The target is a DUF2147 domain-containing protein from the Flavobacteriaceae. Its binding site is made mostly of β-strands rich in tyrosines and other hydrophobic residues, bordered by loops that carry many charged and polar side chains.

Target sequence: MKQLLLTFLCLITLISCAQNNDEIVGTWTVKNQYYEAEYEVVEYKGKFFGKIHYYNDGKNEYKGNNEKKDYFLTDVEKKGKKYINGKMYLPGGSYYEVIFTLKNKDKLEALMTVEGQPYKETWKRKKKK

The starting design, a 63-residue minibinder: MKELIKKIEKKIKKIDKIIEKFRKRSEANGGGPIVNDTEFATYLLYYRILKDLLPELKKEAQQ

Folding the sequences together gives this model.
């Protein structure tokens, strides 16, 4: 009786840990008439990081699955309803600072300054199929 | 605004040449998608952001 209860409690604990993801975590797409890109946002030590899964514009195709070296987006911090202080890296190690807003569970808006200009794009949550 | 547009167009052309070098290397190795090259992925990200921004700037310059 007591051993069954302990085993059951361990299972509940494991399930609870697996379900504790921030809404920004997941896989997101950006698509238009010229290209499709897919990003993954993960949480690490209370901050959020992004990696590139896929890009295709008909001529260039990229696939990524390297967890440690693919972070193009780092150190995003949740502050209320916004996700601030993110660093979106460029070749050579400089970066754009980016702010995200979850417009709803399936739409993530990225705002950054690119070459001195406000720039905004919408990431759509990738649906399971 | 016109100077910024020219600057961005030059950056796009430069990045396009770099991306082409990656693509030619991939073709020499049998083709297909380039896999797990973080440098390539970062160039693609920068490339697409600039290409998305440029039309918006051109519209503003004509208003």
């Amino acid at each position: 009786m007591k051993q069954l209860l302990l085993t059951f409690l361990c299972l509940i604990t494991l399930i609870s840990c697996a379900q504790n993801n921030d809404e920004i975590v997941g896989t997101w797409t950006v698509k238009n008439q010229y290209y499709e890109a897919e990003y993954e946002v993960v949480e690490y030590k209370g901050k959020f990081f992004g990696k590139i899964h896929y890009y295709n514009d008909g001529k260039n195709e990229y696939k990524g699955n390297n967890e440690k070296k693919d972070y193009f987006l780092t150190d995003v911090e949740k502050k209320g309803k916004k996700y601030i202080n993110g660093k979106m890296y460029l070749p050579g190690g400089s970066y754009y600072e980016v702010i995200f807003t979850l417009k709803n569970k399936d739409k993530l808006e990225a705002l950054m300054t690119v070459e001195g200009q406000p720039y905004k794009e919408t990431w759509k949550r990738k649906k399971k199929k | 605004m016109k100077e910024l547009i020219k600057k961005i167009e030059k950056k796009i052309k430069k990045i396009d040449k770099i991306i082409e070098k990656f693509r030619k290397r991939s073709e020499a190795n049998g083709g297909g998608p380039i896999v797990n090259d973080t440098e390539f992925a970062t160039y693609l990200l920068y490339y697409r952001i600039l290409k998305d921004l440029l039309p918006e700037l051109k519209k503003e310059a004509q208003q």

Every structure and outcome described here came from computational prediction, and no binding was measured.

The binder's second helix lay across the target's strands and made most of the contacts. The loop before it paired with the target's backbone at E61 and K63, while the first helix reached the target around N60 and E115. Each new design added a mutation to the best design so far.

L4→M, near the start of the binder's first helix, was predicted to be neutral. The leucine had rested against the target's Q117, whereas methionine only grazed Q117 and E115, and the salt bridge between the binder's K7 and the target's E115 disappeared. These peripheral contacts seemed to count for little. The starting design was kept.

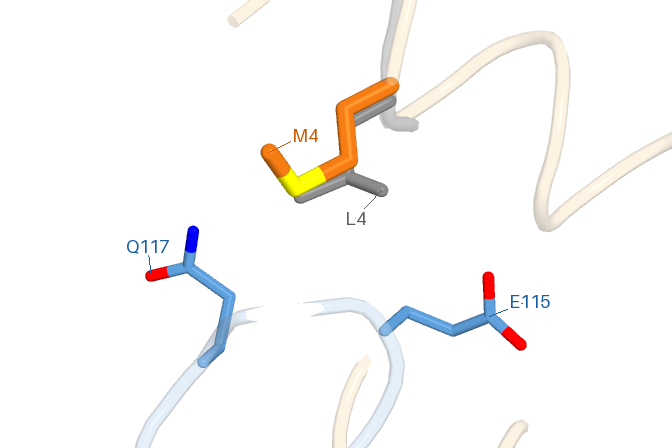
L4→M beside E115 and Q117, with the old side chain in gray, the new one in orange and the target's residues in blue. Each close-up shows one of several predicted models, with close polar atoms joined by dashes; the text follows the consensus of the predictions, so the two can differ.

With T42→L, in the second helix, computed binding went up. Threonine had touched the target's L90 and P91; leucine kept both and extended to F72 and Y89. A longer, fully nonpolar side chain probably suited this hydrophobic patch better than a short one bearing a hydroxyl. The binder's N36 also gained a backbone hydrogen bond to the target's K68. This became the best design so far, and L42 was carried forward.

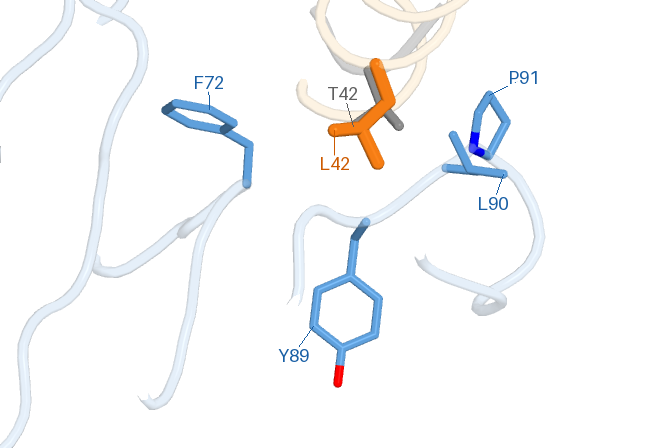
T42→L with the target's F72, Y89, L90 and P91.

L53→K, farther along the same helix, was predicted to be damaging. Leucine had sat against the target's V114. Lysine left it for Q117 and Y119 and made a hydrogen bond to the backbone of P118. An exposed hydrogen bond competes with water, so it may have been poor compensation for uncovering the valine.

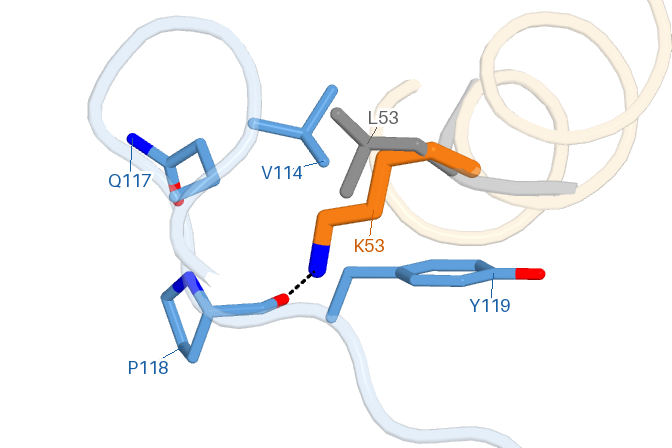
L53→K among the target's V114, Q117, P118 and Y119.

The loop mutation I34→L weakened the modelled interaction. Isoleucine had held its backbone against that of the target's E61 and K63, with hydrogen bonds like those between β-strands. Leucine made only glancing contact there, and the link from the binder's N36 to the target's K68 was lost too. Isoleucine branches at its β-carbon and favors an extended backbone, which could explain why it mattered even though the bonds came from the main chain.

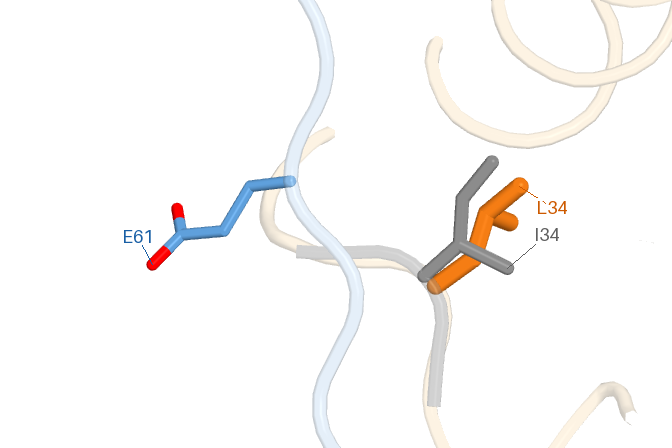
I34→L next to the target's E61.

L44→R, in the second helix, sent computed binding sharply down. Leucine had nestled against the target's Y55 and N60. Arginine still touched Y55, formed a salt bridge with D57 and hydrogen-bonded to N60, but the binder's R23 and P33 lost contacts with the target's K59 and E61. The new polar bonds apparently could not replace the fit of a compact hydrophobic residue.

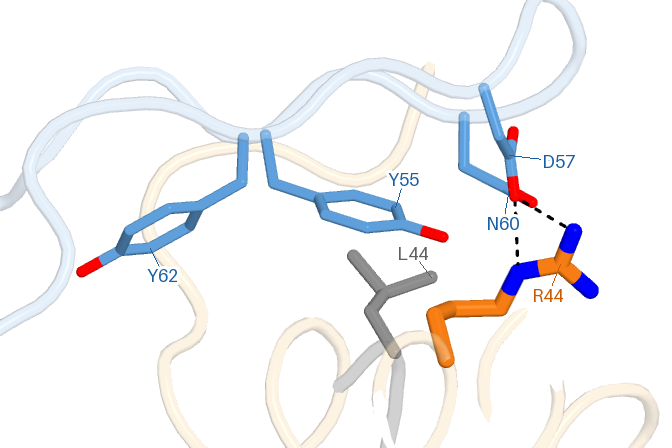
L44→R with the target's Y55, D57, N60 and Y62.

R23→K, in the first helix, scored below the best design so far. Arginine had hydrogen-bonded to the target's N60 and lain along K59, despite their shared positive charge. Lysine kept a bond to N60 and added one to the backbone of K59, but no longer lay against that residue. The binder's I34 also lost its backbone bond to the target's E61. Arginine's broad, flat tip may have helped hold this edge in place.

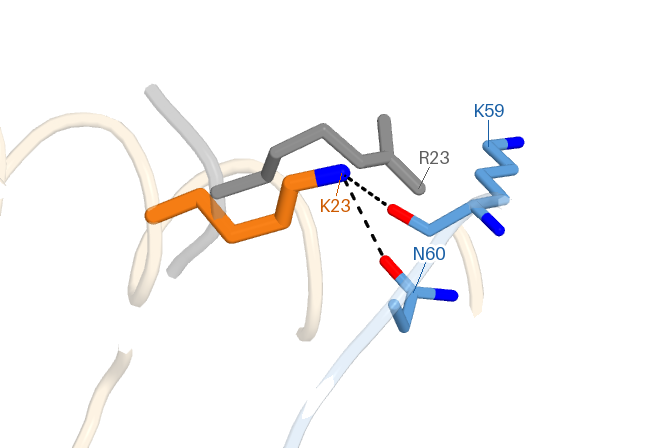
R23→K beside the target's K59 and N60.

L44→F was predicted to be strongly deleterious. Phenylalanine preserved leucine's contacts with the target's Y55 and N60 and also reached Y62, while the binder's F40 lost its own contact with that tyrosine. The new ring seems to have competed with its neighbor. Together with the arginine result, this suggested that shape mattered here as well as hydrophobicity.

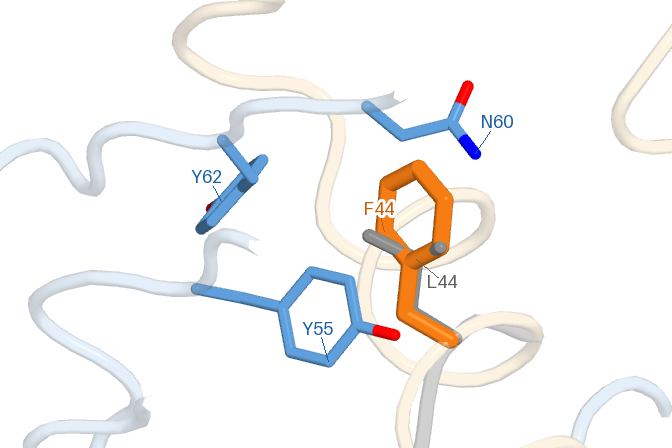
L44→F with the target's Y55, N60 and Y62.

The modelled interaction got weaker with A41→M, in the second helix. Alanine had touched the target's Y62, and methionine stretched on to I52 and F72. The binder's R48 even gained hydrogen bonds to the target's Y35 and Y39. These gains do not explain the decline, though a small side chain may simply have let the helix sit more comfortably.

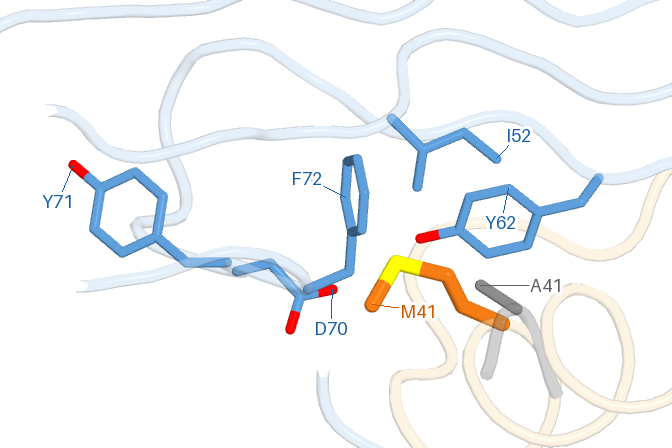
A41→M among target residues including I52, Y62 and F72.

Y46→E, also in the second helix, was predicted to be advantageous. Tyrosine had covered the target's L90, P91 and Y96. Glutamate kept only L90 and brought its negative charge near the target's E115, hardly an obvious improvement. Elsewhere, the binder's L45 traded the target's I52 for M88, and R48 gained a hydrogen bond to the target's Y35. The benefit may have come from the helix settling differently, but the contacts leave the cause open. E46 was carried forward, making T42→L + Y46→E the best design so far.

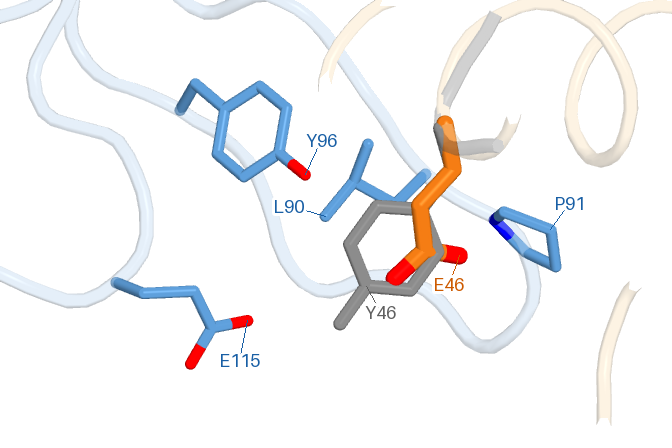
Y46→E with the target's L90, P91, Y96 and E115.

R48→I, in the middle of the second helix, lowered computed binding. Arginine had lain against the target's Y35 and Y55, hydrogen-bonded to Y35 and Y39, and formed a salt bridge with E121. Isoleucine retained only the nonpolar contacts, and the binder's D52 lost its hydrogen bonds to the target's N32 and Y35. This spot appeared to suit a residue that could both lie against tyrosine rings and bond with their hydroxyls.

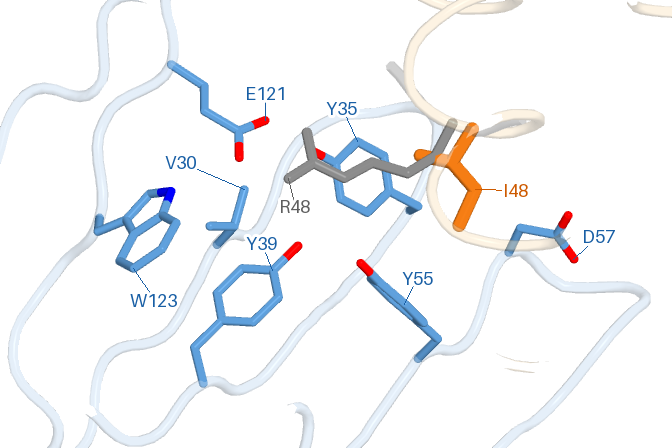
R48→I among target residues including Y35, Y39, Y55 and E121.

L50→I, in the same helix, was predicted to be tolerated, with essentially no change. Leucine had only brushed the target's Y96, V114 and E115, and isoleucine stayed just as loosely beside Y96 and V114. Exchanging side chains of equal size at the rim presumably disturbed little, and the leucine was retained.

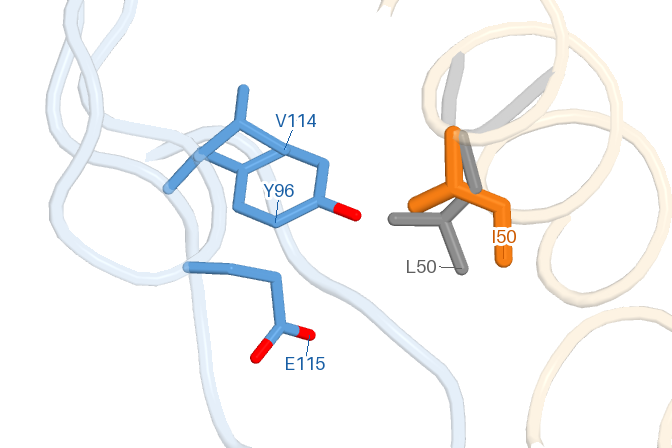
L50→I near the target's Y96, V114 and E115.

R23→E made the modelled interaction much weaker. Reversing the charge might have been expected to attract the target's K59, yet glutamate formed no salt bridge with it and touched only N60. Farther away, the binder's R48 lost its hydrogen bond to the target's Y35. Since lysine had also fallen short, arginine's reach and shape probably mattered along with its charge.

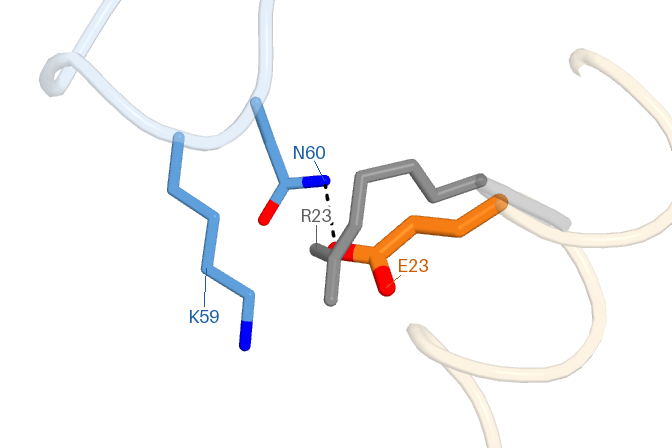
R23→E beside the target's K59 and N60.

A41→V scored below the best design so far. In this background, alanine already touched the target's I52 and Y62, and valine found no additional partners. The binder's L45 lost the target's M88 and picked up I52 and Y55, while R48 lost its bond to the target's Y35. As with methionine, extra bulk may have nudged the helix, and valine is also a poorer helix former than alanine.

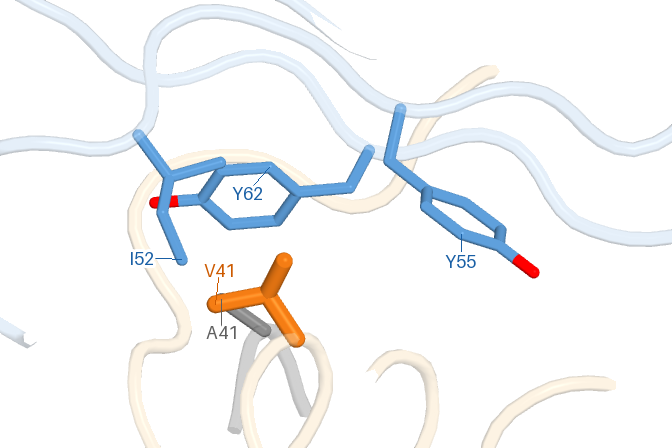
A41→V with the target's I52, Y55 and Y62.

Computed binding fell steeply with L50→W. Where leucine had made only light contact, tryptophan pressed against the target's V114 and E115. The binder's I8 and K11 both lost their hold on E115, including K11's salt bridge. The large ring probably intruded where the first helix met the target, a problem that the smaller isoleucine had largely avoided.

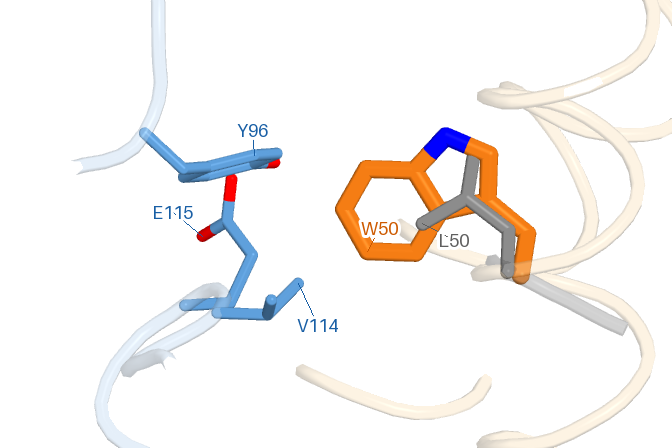
L50→W with the target's Y96, V114 and E115.

L42→I was predicted to be deleterious. Both side chains touched the target's L90 and P91 in this background, so the contacts offer no clear explanation. Isoleucine does share β-branching with the original threonine, however, and leucine outperformed both. That pattern hints at a preference for leucine's shape, or for the ease with which it fits into a helix.

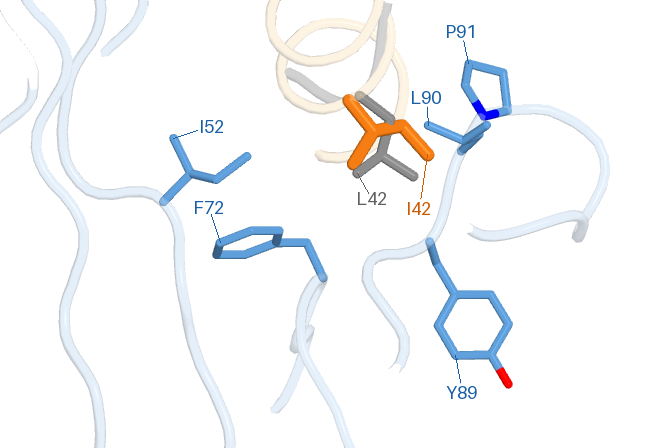
L42→I among the target's I52, F72, Y89, L90 and P91.

E46→V scored far below the best design so far. Valine kept the contact with the target's L90 and removed the negative charge near E115, but the binder's R48 lost its hydrogen bonds to the target's Y35 and Y39 and its salt bridge with E121. Glutamate had now outdone both a large and a small hydrophobic residue. It may have acted indirectly, by supporting the helix or the placement of R48.

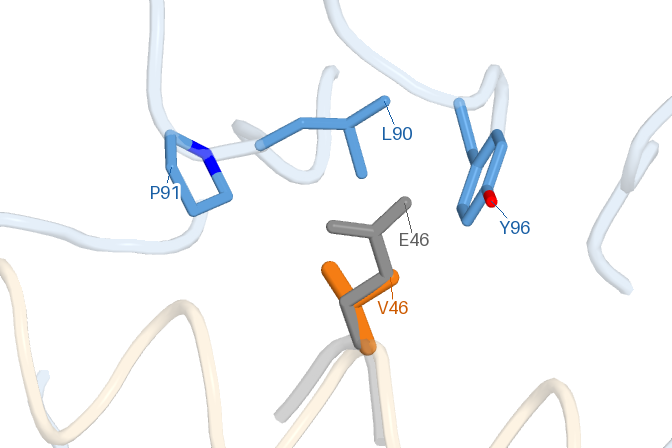
E46→V with the target's L90, P91 and Y96.

L44→W weakened the modelled interaction. Tryptophan kept leucine's contact with the target's Y55, gave up N60, reached Y35 and A37, and hydrogen-bonded to D57. Meanwhile the binder's R23 lost its bond to the target's N60, and L45 lost contact with the target's Y39. Every larger residue tried here had cost a neighbor some contact, which suggested that leucine fitted the available space best.

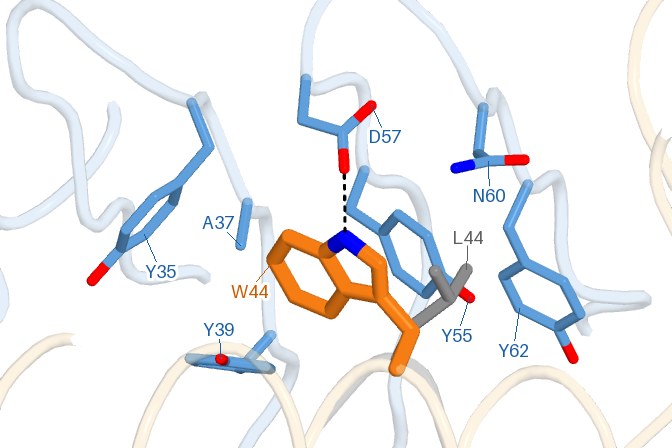
L44→W among target residues including Y35, A37, Y55 and D57.

I34→L, now in the design containing E46, brought computed binding down. Isoleucine's backbone bonds to the target's E61 and K63 vanished, and leucine made no consistent contact with the target. Seeing this in both backgrounds supported the idea that the loop relied on isoleucine to keep its strand-like shape.

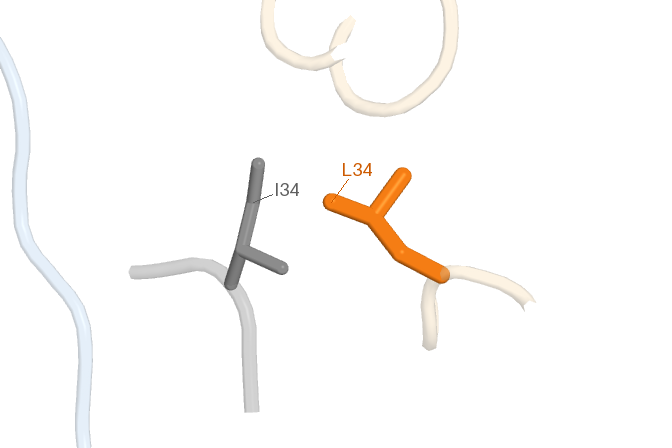
I34→L with the earlier binder overlaid on the new pose, and no target residue close enough to be drawn.

F40→E, early in the second helix, was predicted to be highly damaging. Phenylalanine had rested on the target's Y62, whereas glutamate found no lasting partner. The binder's P33 also came away from the target's E61 and K63, and I34 lost its backbone bond to E61. The aromatic contact probably helped anchor both the helix and the adjoining loop.

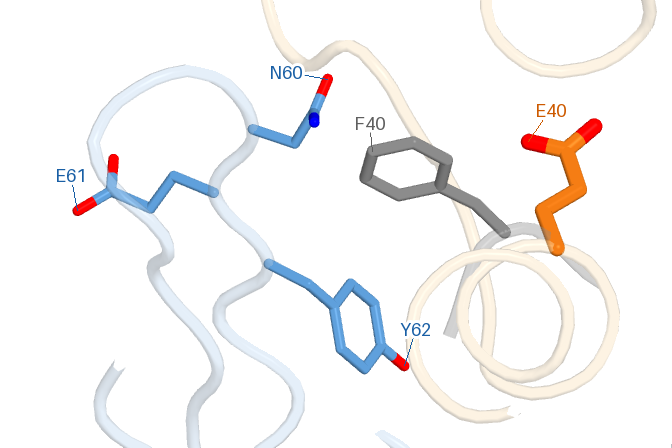
F40→E near the target's N60, E61 and Y62.

The best design overall was T42→L + Y46→E. It scored far above the starting design, and its interface was predicted with confidence.

Final sequence: MKELIKKIEKKIKKIDKIIEKFRKRSEANGGGPIVNDTEFALYLLEYRILKDLLPELKKEAQQ

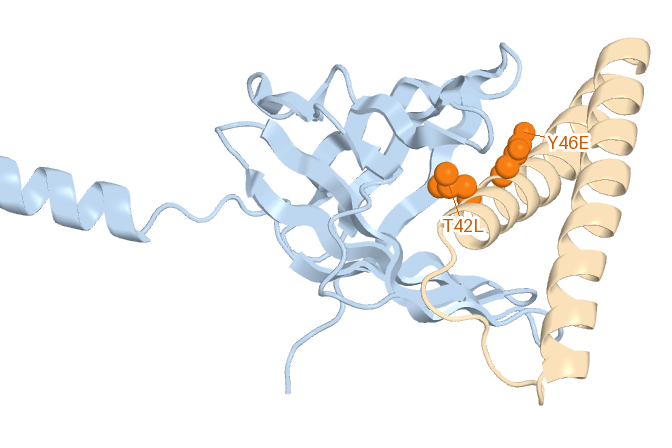
The final complex, with the target in pale blue, the binder in pale orange and the side chains that differ from the start as orange spheres.

For this target, the predictions favor a helix whose hydrophobic side chains are closely matched to the space available. On the binder, that means phenylalanine at 40 against the target's Y62, a small alanine at 41, and leucines at 42, 44 and 53, facing the target's L90 and P91, Y55 and N60, and V114, respectively. The binder's L45 and I49 also sit in this hydrophobic core, though neither was varied.

Around that core, the models prefer arginine at binder position 48 for the target's Y35, Y39 and E121, arginine at 23 for its K59 and N60, and isoleucine at 34 for backbone pairing with its E61 and K63. Glutamate is favored at 46, for reasons that remain uncertain. Binder positions 4 and 50 accept conservative swaps.

The predictions argue against added bulk at 41, 44 and 50, β-branched residues at 42, and charges in place of the hydrophobic residues at 40, 44 and 53. They also discourage choosing a mutation just because it adds a contact or removes a like-charge pair, since here such changes often cost interactions elsewhere in the interface.